Biochemist: The target is a Bacteroidota glutaminyl-tRNA synthetase, possibly just one domain: MKQLLLTLLSVASFSLNAQESPKPLKLDQNKKVIEVLASCGSCNFKMKVPGCPLAIKMDDKFYLVEGTKIDDHGDAHADDGFCNAIKKAKVQGSIEGERFKVTYFEIIKEGPKK

The starting antibody Fv, numbered sequentially along each chain, is: VH: EVQLVQSGAEVKKPGASVKVSCKASGYTFTNHAMYWVRQAPGQGLEWIGEIIIALLLTNFNEKFKSRATLTVDTSTSTAYLELSSLRSEDTAVYYCARPRFLTYWGQGTLVTVSS VL: DIQMTQSPSSLSASVGDRVTITCKASQNIDDMLAWFQQKPGKAPKGLIYSASKLQSGVPSRFSGSGSGTDFTLTISSLQPEDFATYYCQQGDTLPFTFGQGTKVEIK

Predicted starting complex, target first:
């Protein structure tokens, strides 16, 4: 009888790991959009972090990005990828320690060829 | 189409300086770093340094750090390498290139250092 | 500095042959490796980036493989225009470094 109660309690741990389900990154037209530089944090911003994480430069400070990943934005190692390029981006979100948690992230497409 | 067009060949005496230009077109100049590489006659390739143009941040191969200067003029989309205190062993073809995997190369600038 | 060692230093091959060139890094560079072709009197031309990805406009007879420390460039069917010197380059850690080159000569 006591063992059956313990097994029933462990079934509650099957609740899916749906905590903090990723929200689509959508522009909130009621909040300020911030223009930043975006790139690989280690490659171009020379941050001392492992791998090639997406980062932004905002107000002369660097933040690792949460809410989107470098590989969500194409081949990072291609010519125009974030391992090779620093691009302007429009963001919304909040600073959380040494990270910036985005709720909106859009690469600014500039005229190439000049 | 990405193009990197370099200045012409130069002949210098030991102890002089040389400044090589690299004019970029076909992309947003400030979005990319510029890399400098040289090749002595009949020899392999040697990385000199980089300039991360959006940050004006330079990094050098230690071999060149005391003699090399990397600058840019963003109004003309032109990068410059200046190498001072030239020696005969600095005779080489100097290239600008980008990105970090060096997909695009300038045509090269022969710098000859002789008395 | 990461040393890049190519093998062989030179080779002779006939048109139509499969050619294999290797490059060994002195430490792990993940997939941060590029291959270049250089013909006499010309600037190098990029062939492969990120160890295995073909640059735009490069013929499909060129391929790259490997990760970590051991990398291979393969030319599946050598053409007359392929005799050149080939270099590998690591793009992982500054200073970026190159292999010493492999000269491919036509028999």
């Amino acid at each position: 009888m006591k063992q059956l109660l313990l097994t029933l309690l462990s079934v509650a741990s099957f609740s899916l790991n749906a905590q903090e389900s990723p929200k689509p990154l959508k522009l909130d037209q009621n909040k300020k959009v911030i223009e930043v530089l975006a790139s690989c944090g280690s490659c171009n911003f020379k941050m001392k972090v492992p791998g090639c994480p997406l980062a932004i430069k905002m107000d002369d400070k660097f933040y690792l990005v949460e809410g989107t990943k470098i590989d969500d934005h194409g081949d990072a190692h291609a010519d125009d990828g974030f391992c090779n390029a620093i691009k302007k981006a429009k963001v919304q979100g909040s600073i959380e320690g040494e990270r910036f948690k985005v709720t909106y992230f859009e690469i600014i497409k500039e005229g190439p060829k000049k | 189409e990405v193009q990197l067009v370099q200045s012409g060949a130069e002949v210098k005496k030991p102890g002089a300086s040389v400044k090589v230009s690299c004019k970029a077109s076909g992309y947003t100049f400030t979005n990319h770093a510029m890399y400098w590489v040289r090749q002595a006659p009949g020899q392999g390739l040697e990385w000199i340094g980089e300039i991360i143009i959006a940050l004006l941040l330079t990094n050098f191969n230690e071999k060149f750090k005391s003699r090399a200067t990397l600058t840019v003029d963003t109004s003309t989309s032109t990068a410059y390498l200046e190498l001072s205190s030239l020696r005969s062993e600095d005779t080489a073809v100097y290239y600008c290139a980008r990105p970090r995997f060096l997909t695009y190369w300038g045509q090269g600038t022969l710098v000859t250092v002789s008395s | 500095d990461i040393q890049m060692t190519q093998s062989p230093s030179s080779l002779s091959a006939s048109v139509g042959d499969r050619v294999t060139i290797t490059c060994k890094a002195s430490q792990n560079i993940d997939d941060m490796l590029a291959w270049f072709q250089q013909k006499p009197g010309k600037a190098p031309k990029g062939l492969i980036y990120s160890a295995s990805k073909l640059q735009s406009g490069v013929p499909s007879r060129f391929s790259g493989s490997g990760s970590g420390t051991d990398f291979t460039l393969t030319i599946s069917s050598l053409q007359p225009e392929d005799f050149a010197t080939y270099y590998c380059q690591q793009g992982d850690t500054l200073p970026f470094t190159f292999g010493q080159g492999t000269k491919v000569e036509i028999k």

Structural biologist: All structures and outcomes here are a model's predictions, plausible but unconfirmed by measurement.

Biochemist: What do heavy A54→R, heavy L57→Y and light D31→N do?

Structural biologist: Together they are predicted to improve binding, and this design becomes the parent. In CDR-H2, alanine only packed against target I86, whereas arginine reaches target L37 and forms a salt bridge with E110, despite the like-charged K88 nearby. Tyrosine rests against target K46, which leucine only grazed. Light 31 stays marginal. CDR-H2 probably supplies the gain, though no substitution is isolated.

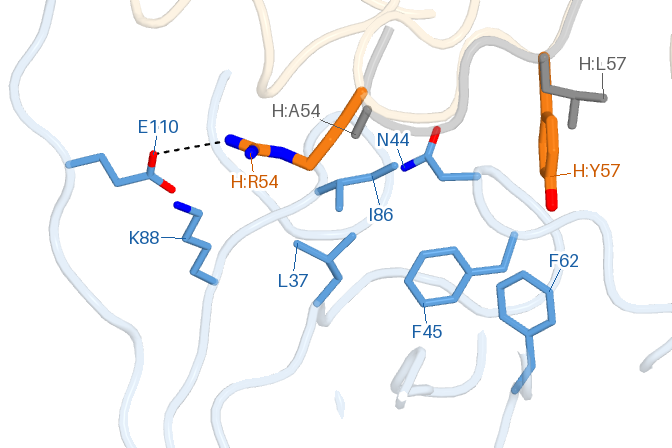
Heavy A54→R and L57→Y near target L37, I86 and E110, with old side chains gray, new ones orange and target residues blue. Here and below, any dashes link polar atoms that lie close in one sampled model; only those that persist from model to model count as bonds in the text.

Biochemist: Next come heavy Y57→H, heavy R98→S and light Y49→K.

Structural biologist: That scores far below the parent. The model cannot place it reliably, so only the old contacts are known: heavy Y57 on target K46, heavy R98's salt bridge to target D79, and framework light Y49 against target D75, H77 and A78.

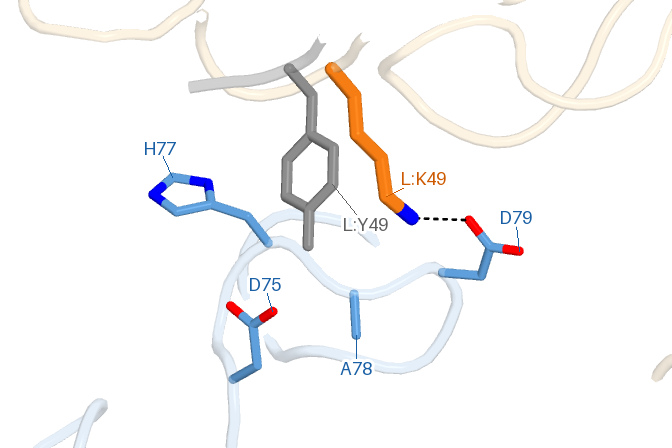
Light Y49→K beside target D75, H77 and A78.

Biochemist: And heavy I52→L alone?

Structural biologist: It is predicted to bind worse. This CDR-H2 side chain moves from target K46 to N44, and light S50 loses its hydrogen bond to target H77. The residues are isomers, so branching presumably matters.

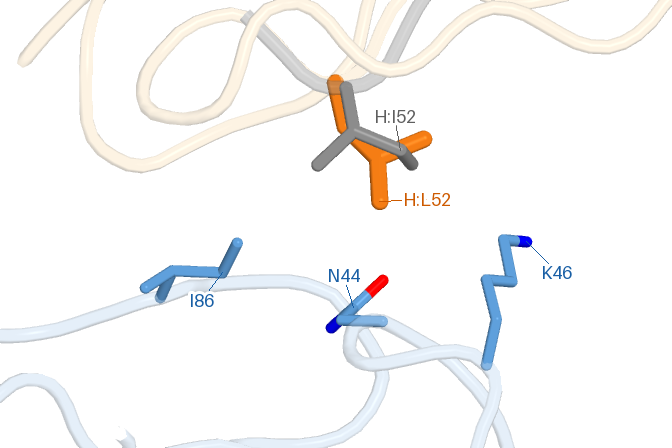
Heavy I52→L with target N44 and K46.

Biochemist: What about heavy N31→S, F101→P and Y104→M?

Structural biologist: They are predicted to be strongly deleterious. Serine keeps the backbone hydrogen bond to target I86, but in CDR-H3 proline touches target N84 instead of H77, and methionine finds no lasting contact. The pose shifts, perhaps because proline reshapes the loop.

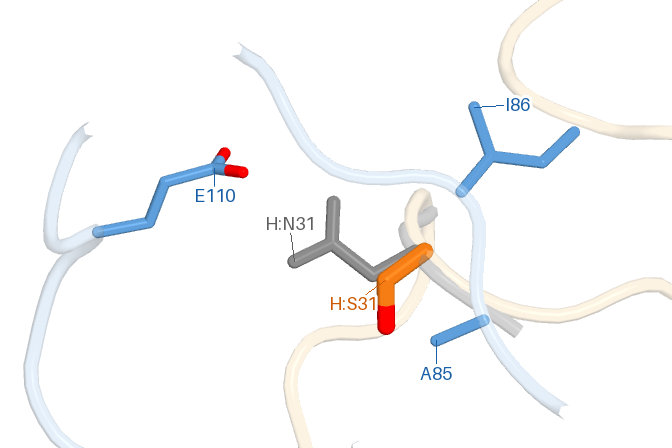
Heavy N31→S near target A85, I86 and E110.

Biochemist: How do heavy T28→Q, E50→S and R54→I fare?

Structural biologist: The variant scores below the parent. Glutamine keeps the hydrogen bond to target G111 and adds packing on P112 and K113. However, the salt bridges from heavy 50 to target K46 and heavy 54 to target E110 vanish, which likely outweighs that packing.

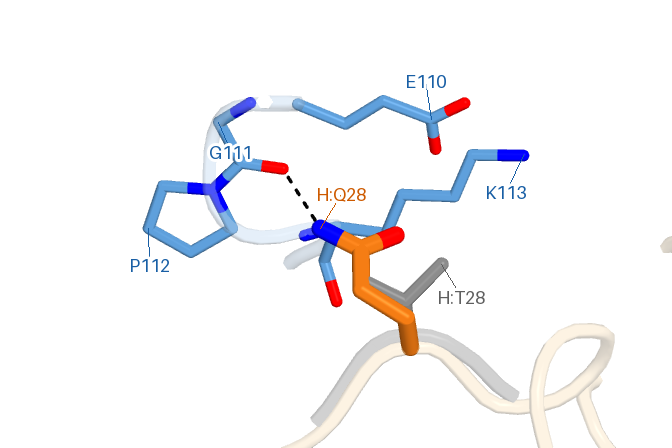
Heavy T28→Q along target E110 to K113.

Biochemist: Take heavy L55→K, Y57→F and P99→T.

Structural biologist: Binding is much less likely, by the model, and no dependable pose emerges. Heavy L55 lay against target F45, K57 and I86, where a positive charge seems ill suited. The other substitutions, facing target K46 and N84, may contribute.

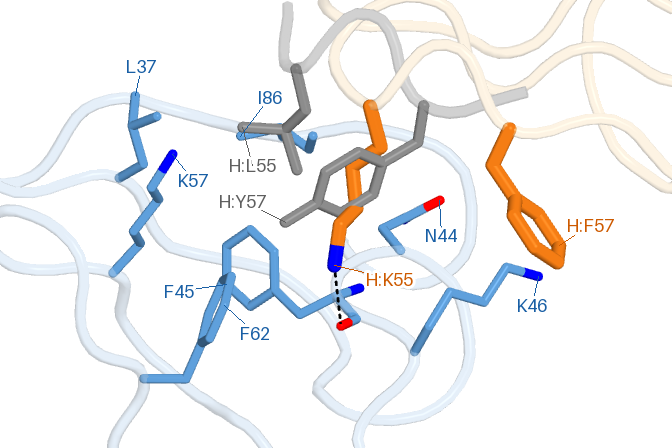
Heavy L55→K and Y57→F around target F45, K46, K57 and I86.

Biochemist: And heavy Y27→D, N31→R and L55→Q?

Structural biologist: These are predicted to impair binding severely, again leaving the pose uncertain. Another polar residue replaces the leucine on that largely hydrophobic patch. Still, both CDR-H1 substitutions add charge, beside target P112 and I86, so the cause is unresolved.

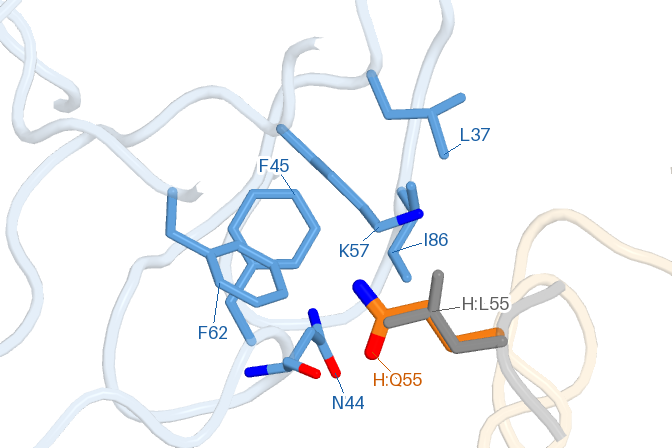
Heavy L55→Q, laid onto the parent's pose, near target F45, K57 and I86.

Biochemist: What does heavy N31→T do by itself?

Structural biologist: It is predicted to be beneficial and is carried forward. The backbone bond to target I86 persists while the neighbors adjust: heavy T28 packs against target E110, and heavy H32 moves its hydrogen bond from target N84 to D79. Threonine may settle CDR-H1 into a better shape.

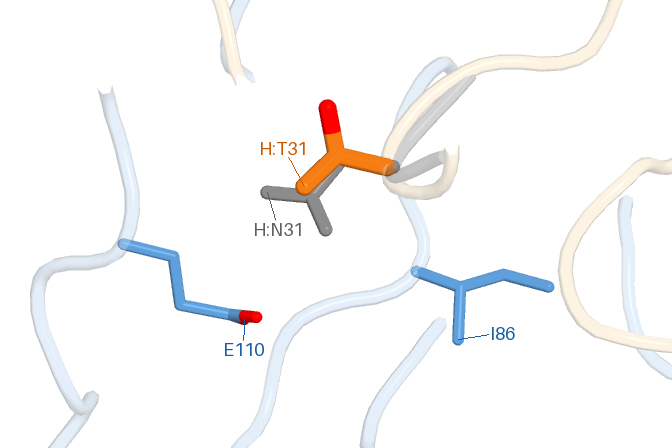
Heavy N31→T beside target I86 and E110.

Biochemist: Now heavy R54→L.

Structural biologist: It scores far below the new parent. Leucine still covers target L37 and I86, but lacks arginine's salt bridge to E110, hydrogen bond to the I86 backbone and packing on K88. Heavy T28 also lets go of target E110 and G111. Hydrophobic contact alone seems insufficient here.

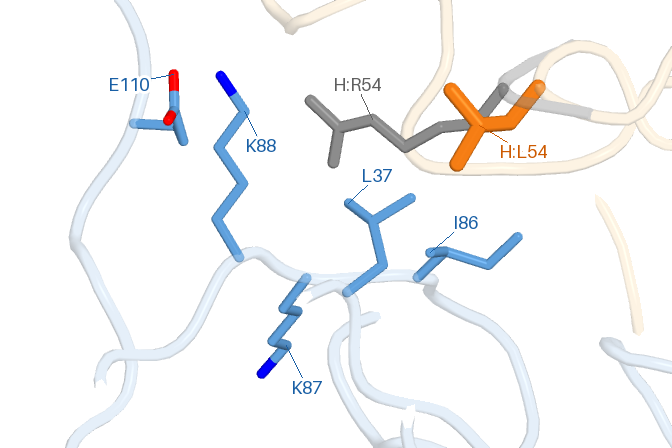
Heavy R54→L among target L37, I86, K88 and E110.

Biochemist: What follows from heavy T31→N, R54→A and T103→S?

Structural biologist: The design is predicted to bind much worse. Positions 31 and 54 revert, with alanine reaching only target I86, and serine mostly withdraws from target D79. That fits the importance of arginine, without separating the effects.

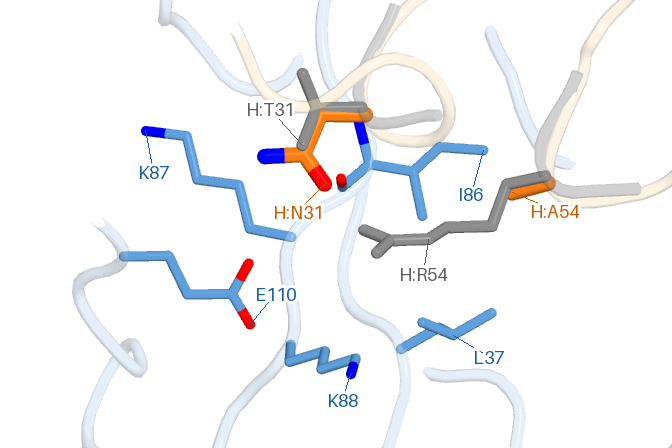
Heavy R54→A and T31→N near target L37, I86 and E110.

Biochemist: How about heavy Y57→L, heavy Y104→L and light Y49→N?

Structural biologist: They are predicted to impair binding. Heavy 57 now only brushes target K46, heavy 104 leaves target D79, and light 49 abandons target D75, H77 and A78. The smaller replacements apparently lack tyrosine's reach.

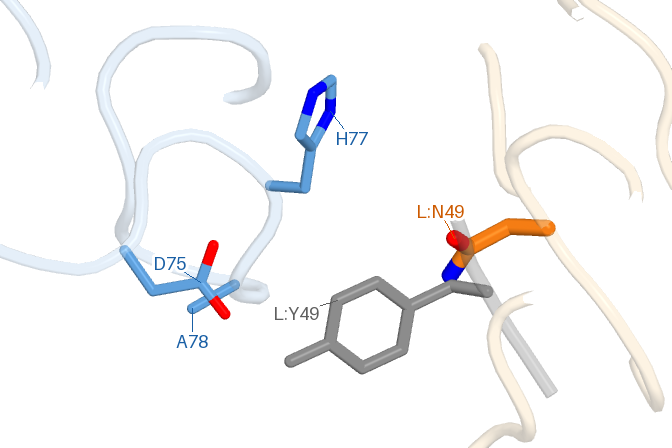
Light Y49→N facing target D75, H77 and A78.

Biochemist: Consider heavy R54→Y, heavy Y57→S and light L94→P.

Structural biologist: By the model, that is far less likely to bind. Tyrosine retains packing on target L37, I86 and K88, but loses arginine's polar bonds, suggesting bulk is no substitute. Serine and proline both fall away from target K46.

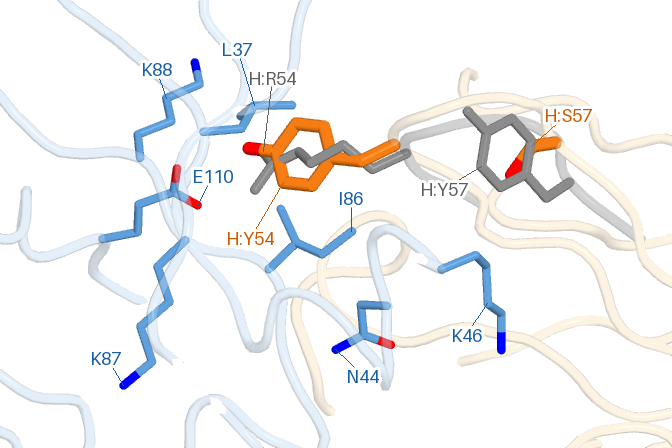
Heavy R54→Y and Y57→S near target K46, I86 and E110.

Biochemist: And heavy Y27→I with light M32→R and K53→T?

Structural biologist: The combination is predicted to be highly deleterious. The pose moves, and light R32 skims target S42 and G51, where methionine packed on H77. Light 53 loses its salt bridge to target D75, and heavy 27 its faint contact with target P112. The light-chain losses look the likelier cause.

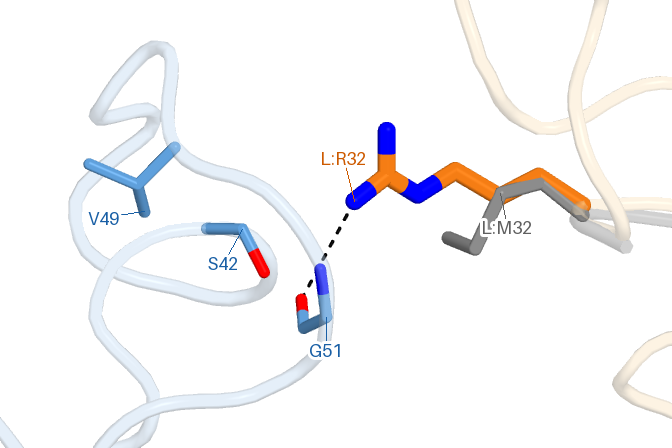
Light M32→R near target S42, V49 and G51, with the old binder laid onto the new pose.

Biochemist: What happens with heavy P99→N?

Structural biologist: It scores above the parent and replaces it. Proline hardly met target N84, while asparagine packs against it and hydrogen-bonds to D79. Heavy Y104 also bonds to that aspartate, although heavy R98's salt bridge to it goes. Neutral hydrogen-bond donors seem to suit this carboxylate.

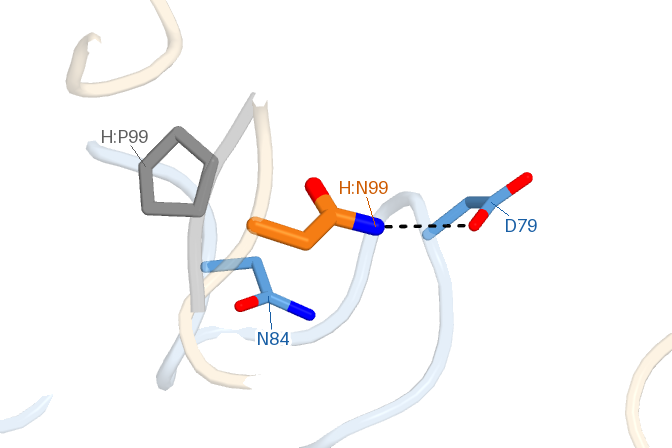
Heavy P99→N with target D79 and N84.

Biochemist: And heavy T31→F?

Structural biologist: Binding is predicted to be worse. The backbone bond to target I86 survives, but the ring gains no packing. Heavy T28 loses its bond to target G111, and heavy H32 switches its own back from target D79 to N84. The bulk may unsettle CDR-H1.

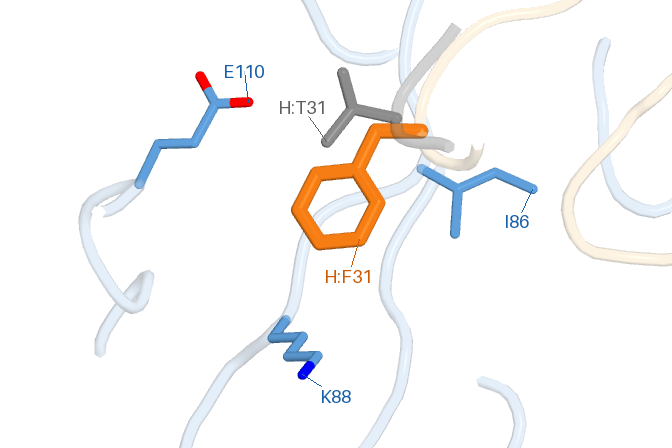
Heavy T31→F near target I86, K88 and E110.

Biochemist: What of heavy N59→P, heavy N99→S and light Y49→T?

Structural biologist: They score far below the parent. Serine still bonds to target D79 but no longer packs on N84, and proline loses a glancing contact with target K46. Light 49 releases target D75 and H77, and heavy F101 leaves H77 too, so several losses probably add up.

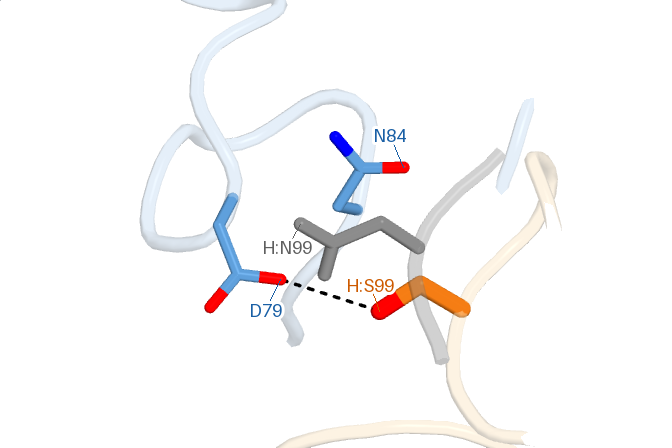
Heavy N99→S beside target D79 and N84.

Biochemist: Which design is best overall?

Structural biologist: The one combining heavy N31→T, A54→R, L57→Y and P99→N with light D31→N. It is predicted to bind far better than the start, with a confidently modelled interface.

Its sequence is: VH: EVQLVQSGAEVKKPGASVKVSCKASGYTFTTHAMYWVRQAPGQGLEWIGEIIIRLLYTNFNEKFKSRATLTVDTSTSTAYLELSSLRSEDTAVYYCARNRFLTYWGQGTLVTVSS VL: DIQMTQSPSSLSASVGDRVTITCKASQNIDNMLAWFQQKPGKAPKGLIYSASKLQSGVPSRFSGSGSGTDFTLTISSLQPEDFATYYCQQGDTLPFTFGQGTKVEIK

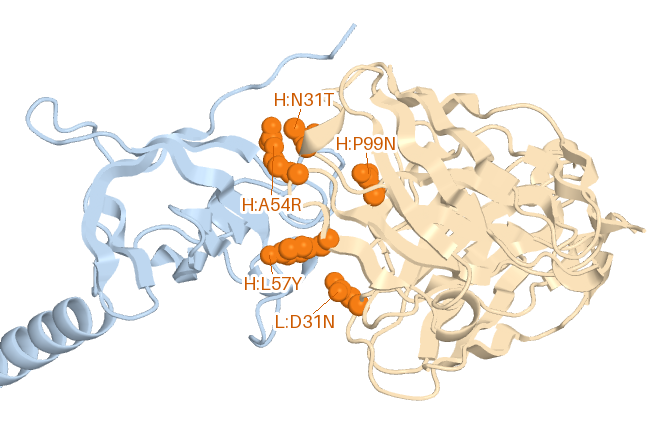
The whole final complex, with the target pale blue, the binder pale orange and side chains that differ from the start as orange spheres.

Biochemist: So what does this target want?

Structural biologist: The predictions favor arginine at heavy 54, lying across target L37 and I86 to reach E110. They also favor compact threonine at heavy 31, isoleucine at heavy 52, and asparagine at heavy 99 to bond with target D79.

Evidence from combined substitutions is less certain. It supports leucine at heavy 55 against target F45 and I86, glutamate at heavy 50 and tyrosine at heavy 57 around target K46, and tyrosine at heavy 104 by target D79. Around target D75 and H77, it supports heavy F101 and light M32, Y49 and K53.

The predictions argue against trading salt bridges for packing alone, putting polar residues at heavy 55 or bulk at heavy 31, and replacing the interface aromatics with smaller side chains.